# A minibinder on the edge of a DUF960 β-sheet

The starting design was an 83-residue minibinder that laid its second β-strand alongside a strand of the target, a DUF960 family protein from Bacillota. All structures and outcomes here were computed by a prediction model, not measured, and real binding may differ.

Target: MEYKFNGSRYVTRGISLGIPSALVMYLWGIIEERKKNKGVPMDYLQIFKLKSERKNRKRNLIITLSQEQPPYEEVHIISKFSDITEKIYVIDDIDHVTMLLPEEY

Starting design: QKKPKITVEIRLIINPDGSIDLTIRMGSDSDDEEARKFRAEINQKADLFAKRALSGDPEEIEEALREFVDYLKKNNIEFKVIQ

Co-folded model of the target and the binder:
Amino acid sequence: MEYKFNGSRYVTRGISLGIPSALVMYLWGIIEERKKNKGVPMDYLQIFKLKSERKNRKRNLIITLSQEQPPYEEVHIISKFSDITEKIYVIDDIDHVTMLLPEEY
Amino acid sequence: QKKPKITVEIRLIINPDGSIDLTIRMGSDSDDEEARKFRAEINQKADLFAKRALSGDPEEIEEALREFVDYLKKNNIEFKVIQ
Repeated sequence: MEYKFNGSRYVTRGISLGIPSALVMYLWGIIEERKKNKGVPMDYLQIFKLKSERKNRKRNLIITLSQEQPPYEEVHIISKFSDITEKIYVIDDIDHVTMLLPEEY
Repeated sequence: QKKPKITVEIRLIINPDGSIDLTIRMGSDSDDEEARKFRAEINQKADLFAKRALSGDPEEIEEALREFVDYLKKNNIEFKVIQ
């Protein structure tokens, strides 16, 4: 089964209250670019791991997008959004694409 | 028999204040077992590059980029670097 992530976008209460809206928009942008990679099919569950890193007086947010089947991951480092450590799911649910926290799954 | 073609996109911006924005993505024209193994190997090299990019030192970052690109060239992996 091929998952297209083309449905209407929703975020849960946990995302809406816990994740800055500009970062949510950035994560959606990563999903849109991921959808363009036709050679690596998307799994229904896309996993974001967010980790803030400080080194040499610089602050970075490391964003890893991954999926289990087929195995795939990509890495983003950005200079915004400090002090965030989160795991975030994005699920293709046919007519809806939902961003949620793992505990809301 | 067609060998998988793997592409790598590297987007790297080194900001005036020394902070960076980096994206590493891989594409392929197929998703068979050979392609998955090849992507996993490339991903290990990409992770090493990303860790060095976190140094925040522009000279080290550019050296890490050169080493990653040299690896891609040596293995006939199509790539583009966007800066």

Binder L22 and I24 made backbone hydrogen bonds to target I77 and V75. The binder's first helix lay across the same region, with R36 against target P70 and P71, and L54 against target N60, I62 and I77. Each variant was compared with its parent, the best design up to that point. All changes were in the binder.

## The paired strand and its neighbours

The first variant, I20→V + L22→A, shortened two side chains that rested on target I77. As long as both changes were included, the binder was predicted to fall far short of the parent. The model could not place it reliably, perhaps because too much nonpolar cover had been taken from target I77 at once.

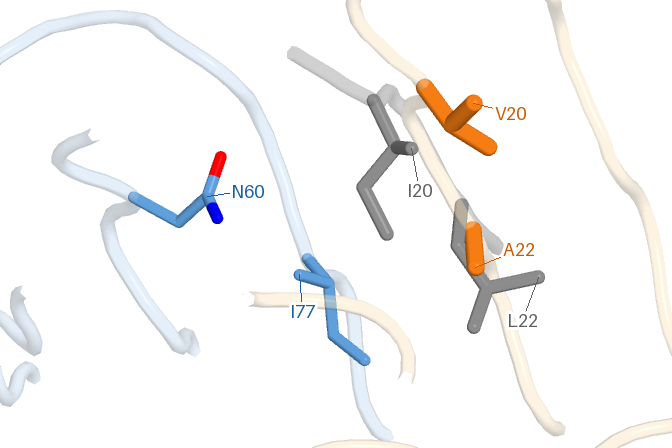
I20→V and L22→A near target N60 and I77, with old side chains in gray, new ones in orange and target residues in blue. The close-ups each come from a single predicted structure, whose polar contacts are dashed; the text goes by what most predictions agree on, which may be fewer bonds.

In D21→F + R39→Y, the aspartate had hydrogen-bonded to the backbone of target S79, and the arginine had leaned on target V40. Put simply, the pair made the modelled binder stick more tightly, and it became the parent. F21 lay against target I78, while Y39 met target P71 and Y72 and hydrogen-bonded to the backbone of target E73. The strand pairing also lengthened, joining M26 to target E73 and S28 to target P71. Both rings plausibly suited these nonpolar patches, though their contributions could not be separated.

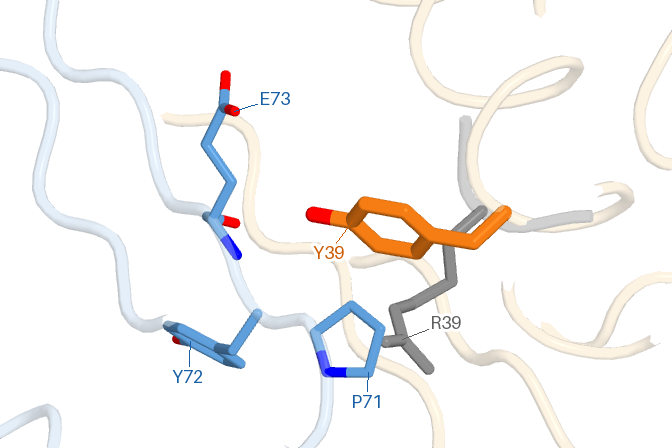
R39→Y with target P71, Y72 and E73, the old binder laid onto the new pose.

Next came L22→A + T23→V + G27→A + S55→A. L22 had covered target I77, T23 and S55 had hydrogen-bonded to target H76 and N56, and G27 had only grazed the target. This variant was expected to bind far worse. It had no dependable pose, so no contacts could point to a cause.

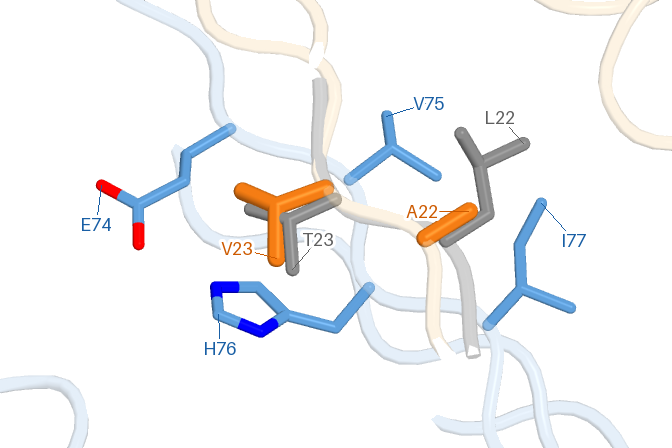
L22→A and T23→V beside target E74, V75, H76 and I77.

F21→W + R25→P + S28→E altered a contact with target I78, a salt bridge to target E74 and the pairing with target P71. Following these changes, predicted binding was much weaker, and the binder's position was uncertain. Proline lacks a backbone NH and fits poorly within a strand, making P25 a reasonable suspect.

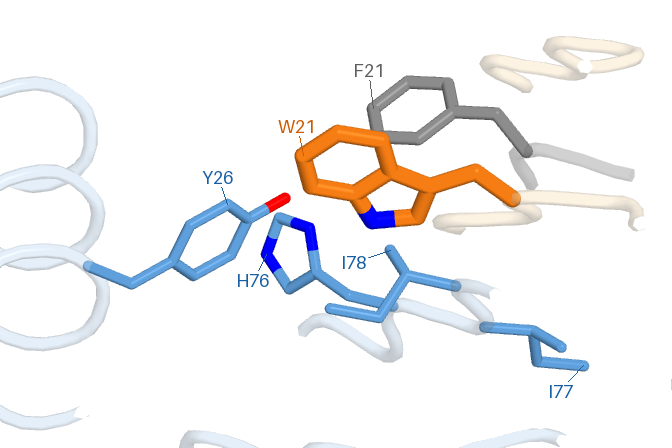
F21→W with target Y26, H76, I77 and I78, the variant laid onto the earlier design's pose.

I24→F + R25→L + G56→D replaced the backbone partners of target V75 and K58, along with the arginine that bridged to target E74. With these in place, the modelled binder greatly underperformed the parent. F24 touched target V75, L25 lay on target Y72 and E74, and D56 bonded to target N56 in place of S55. The added contacts apparently did not repay the lost salt bridge or the cost of fitting larger residues.

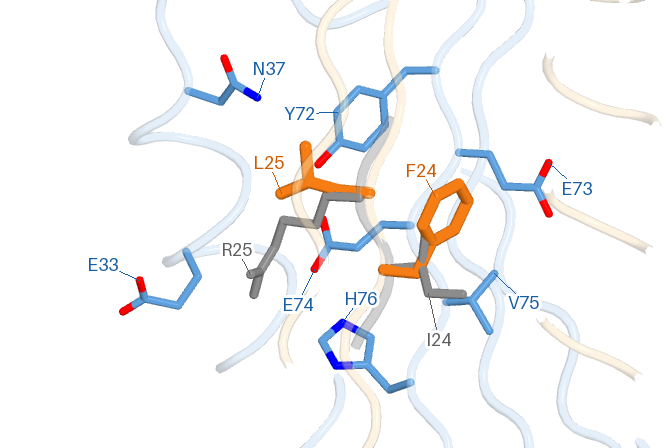
I24→F and R25→L among target E33, N37 and Y72 through H76.

## The helix and strand around target E73 and I77

In S30→T + N43→H + L54→V, the first two residues had scarcely reached the target, whereas L54 had sat against target N60, I62 and I77. In terms of predicted binding, the variant was inferior to the parent. H43 hydrogen-bonded to target E73, and V54 touched target E53, I62 and I77 while its backbone bonded to target N60. These contacts did not explain the decline.

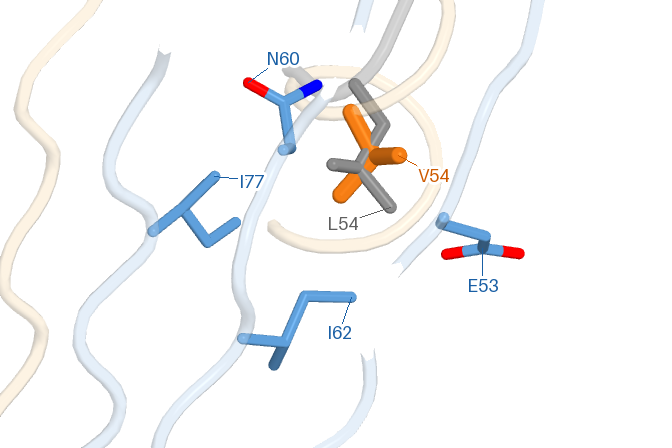
L54→V with target E53, N60, I62 and I77.

T23→V + M26→T + A46→R + L54→V revisited that leucine. T23 had bonded to target H76, M26 had paired with target E73, and A46 had made no lasting contact. With this set included, the binder was predicted to outbind the parent, and so replaced it. R46 formed a salt bridge with target E73 and lay across target V75, V23 still touched target H76, and T26 kept the pairing. The new charge pair probably helped, as may the preference of valine and threonine for strands. V54 made the same contacts as in the preceding variant, so its own effect remained unclear.

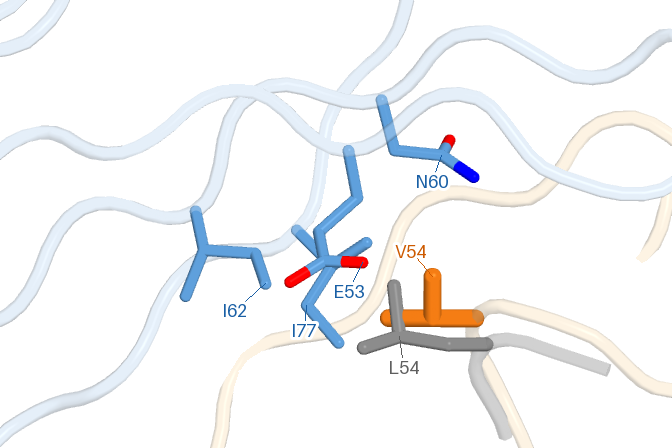
L54→V in this variant, beside target E53, N60, I62 and I77.

K2→P + I20→V + T26→M + Y39→R combined a change away from the interface with changes at residues touching target I77, E73 and P71. In short, the modelled binder held on far less tightly. V20 hardly reached target I77, R39 lacked the tyrosine's bond to target E73, and V54 lost target E53 and I62. Both variants with V20 had now fared badly, suggesting that isoleucine's extra carbon mattered.

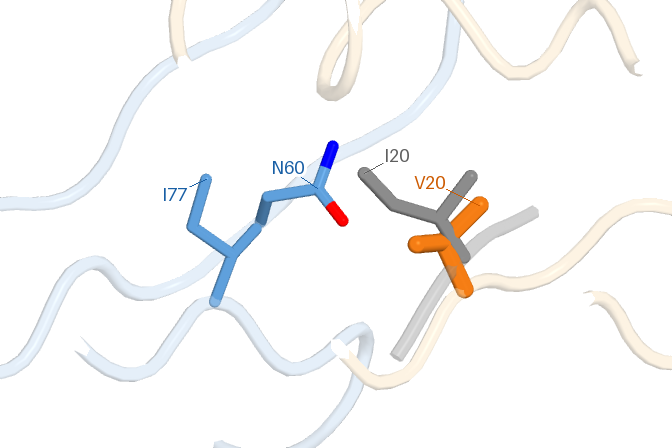
I20→V near target N60 and I77.

V23→S + R25→S + R46→K changed the residues facing target H76, E74 and E73. The prediction for this variant was poorer binding. K46 preserved its salt bridge, but S25 could not form one, and binder D47 came close to the like-charged target E73. A less favourable charge balance was a likely reason.

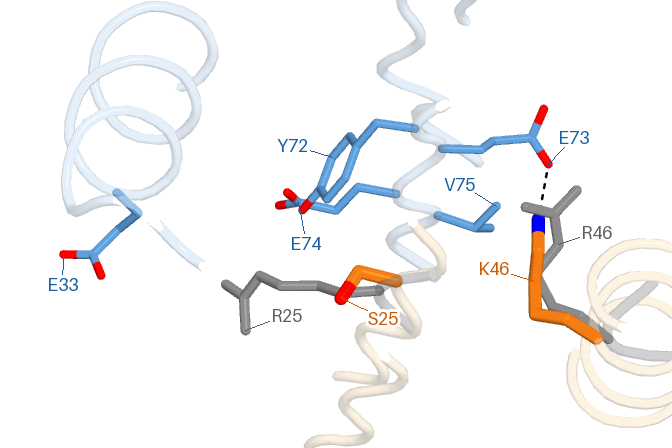
R25→S and R46→K with target E33 and Y72 through V75.

In G18→Q + F21→Y + R36→K + R46→H, G18 had bonded to target K58, F21 had covered target I78, and R46 had bridged to target E73; R36 no longer had a steady partner. After these changes, computed binding was much weaker. Y21 still met target I78 and K36 touched target P71, but the bond to target K58 and the salt bridge were gone. Histidine, shorter and mostly neutral, probably did little to offset binder D47, which again approached target E73.

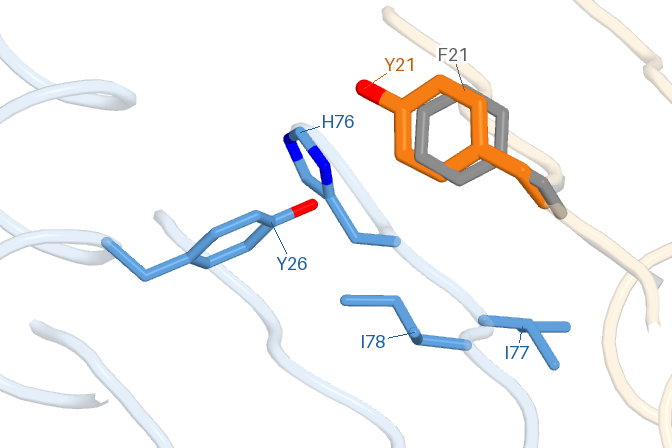
F21→Y with target Y26, H76, I77 and I78.

## The contacts from target P71 to K80

I24→R + S28→A changed the backbone partners of target V75 and P71. With both in place, the binder was expected to perform far below the parent. No reliable pose emerged, possibly because a charged side chain was hard to accommodate in the nonpolar surroundings of I24.

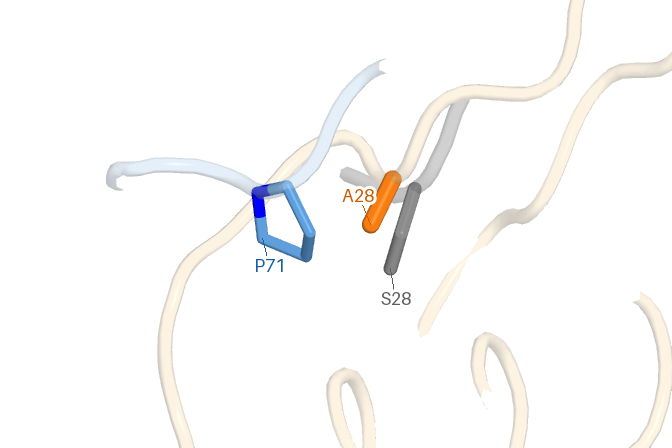
S28→A beside target P71.

R25→K + T26→M + Y39→R + F79→V altered three residues facing target P71, E73 and E74, and one with no steady target contact. As a binder, this variant was predicted to be inferior. K25 touched target E74 without a salt bridge, R39 again missed the bond to target E73, and V54 lost target I62. These losses together may have accounted for the result.

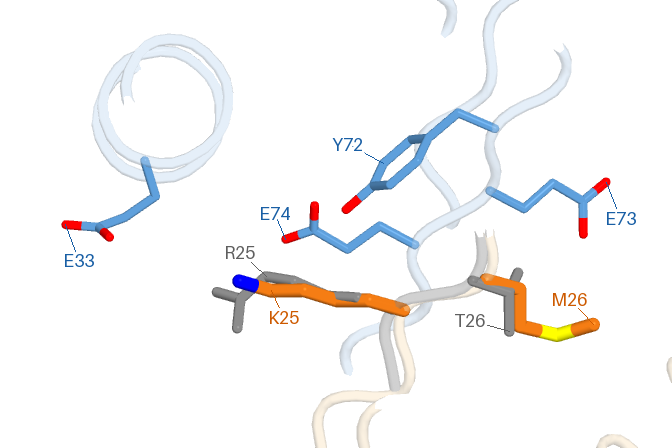
R25→K and T26→M with target E33, Y72, E73 and E74.

In S28→A + R46→I + A50→K, S28 had paired with target P71, R46 had met target E73 and V75, and A50 had brushed target I77. So long as it carried all three, the modelled binder trailed the parent. A28 kept the pairing and K50 took over the contacts of R46, but I20 and V54 both left target I77. Moving the charge one helical turn may have disturbed that nonpolar cluster.

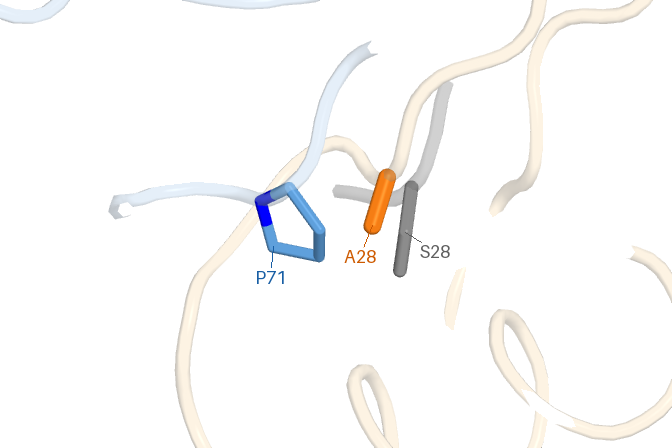
S28→A in this variant, with target P71.

L22→A + N43→L + S55→A changed a residue on target I77, one just short of target E73, and one against target K55 and N56. Simply put, predicted binding tightened, and this variant became the parent. A22 still paired with and touched target I77, L43 rested on target E73, and A55 kept the backbone bond to target N56. I20 also paired with target S79, and I24 packed against target V75, suggesting a closer fit. L22→A had appeared in two much poorer variants, so its effect seemed to depend on the surrounding sequence.

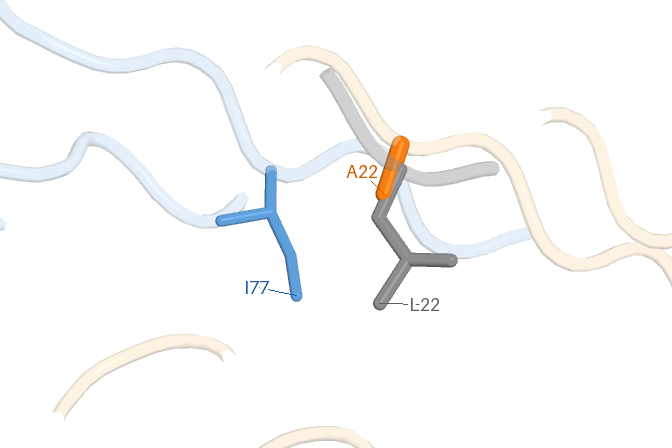
L22→A beside target I77.

In S19→V + R25→Q + D31→G + L43→I, S19 and D31 had been only lightly engaged, while R25 and L43 had contacted target E74 and E73. The computed outcome was far worse binding. The pose shifted, I43 lost the target, and I20 left target I77. The salt bridges from position 25 to target E74 and from D17 to target K80 both disappeared, which probably outweighed several new contacts along the strand.

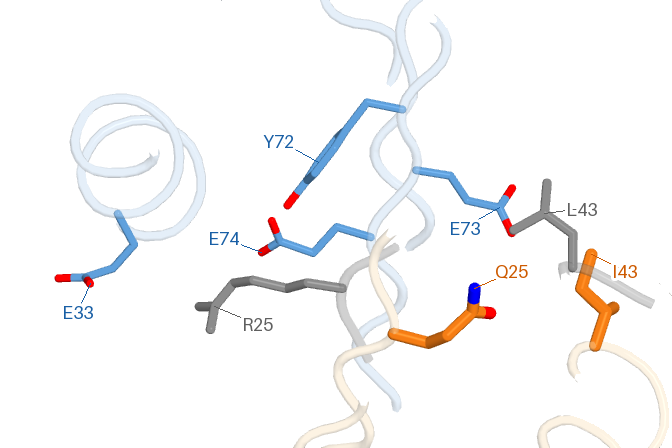
R25→Q and L43→I with target E33, Y72, E73 and E74.

T7→S + R25→K + S28→P changed a residue outside the interface and the partners of target E74 and P71. Following these changes, the binder was expected to bind more weakly. K25 again made no salt bridge, and P28 touched target V40 instead of pairing with target P71. At the strand's other end, I20 and D17 lost their bonds to target S79 and K80, suggesting that the pairing had frayed at both ends.

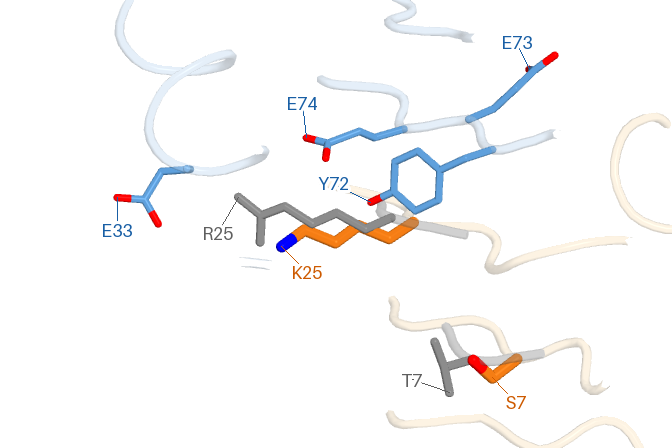
T7→S and R25→K, with target E33, Y72, E73 and E74 drawn.

## The whole interface

The best design overall was the L22→A + N43→L + S55→A variant, which also inherited D21→F + R39→Y and T23→V + M26→T + A46→R + L54→V. Its interface was modelled with confidence, and its predicted binding was far better than that of the starting design.

Final design: QKKPKITVEIRLIINPDGSIFAVIRTGSDSDDEEARKFYAEILQKRDLFAKRAVAGDPEEIEEALREFVDYLKKNNIEFKVIQ

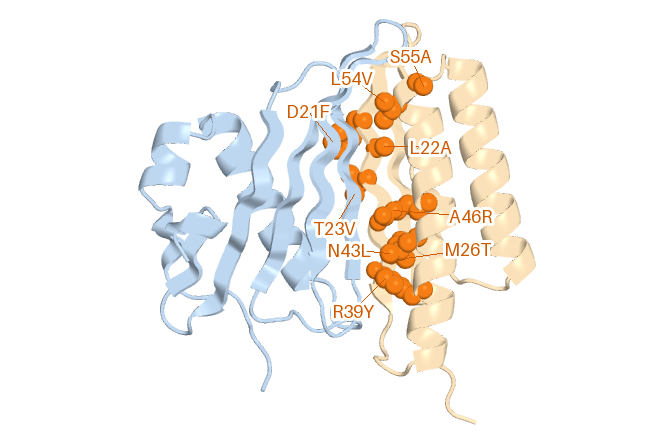
The final complex, with the target in pale blue, the binder in pale orange and side chains that differ from the start as orange spheres.

Because changes always came in groups, preferences at single positions remained inferences. The predictions favoured a continuous strand pairing, with binder positions 20, 22, 24, 26 and 28 joined to target S79, I77, V75, E73 and P71. Nonpolar side chains covered this seam: I20, A22 and V54 on target I77, F21 on target I78, V23 on target H76, and I24 on target V75. From the helix, Y39 offered a ring to target P71 and Y72 and a hydrogen bond to the target backbone, with L43 against target E73.

The predictions also favoured arginines at binder positions 25 and 46, facing target E74 and E73; every variant that replaced either did worse. Binder D17 added a salt bridge to target K80, while G18 and the end of the helix made backbone bonds to target K58. The changes they suggested avoiding were proline in the pairing strand, a shorter side chain at 20, a bulky or charged one at 24, and a return to arginine at 39.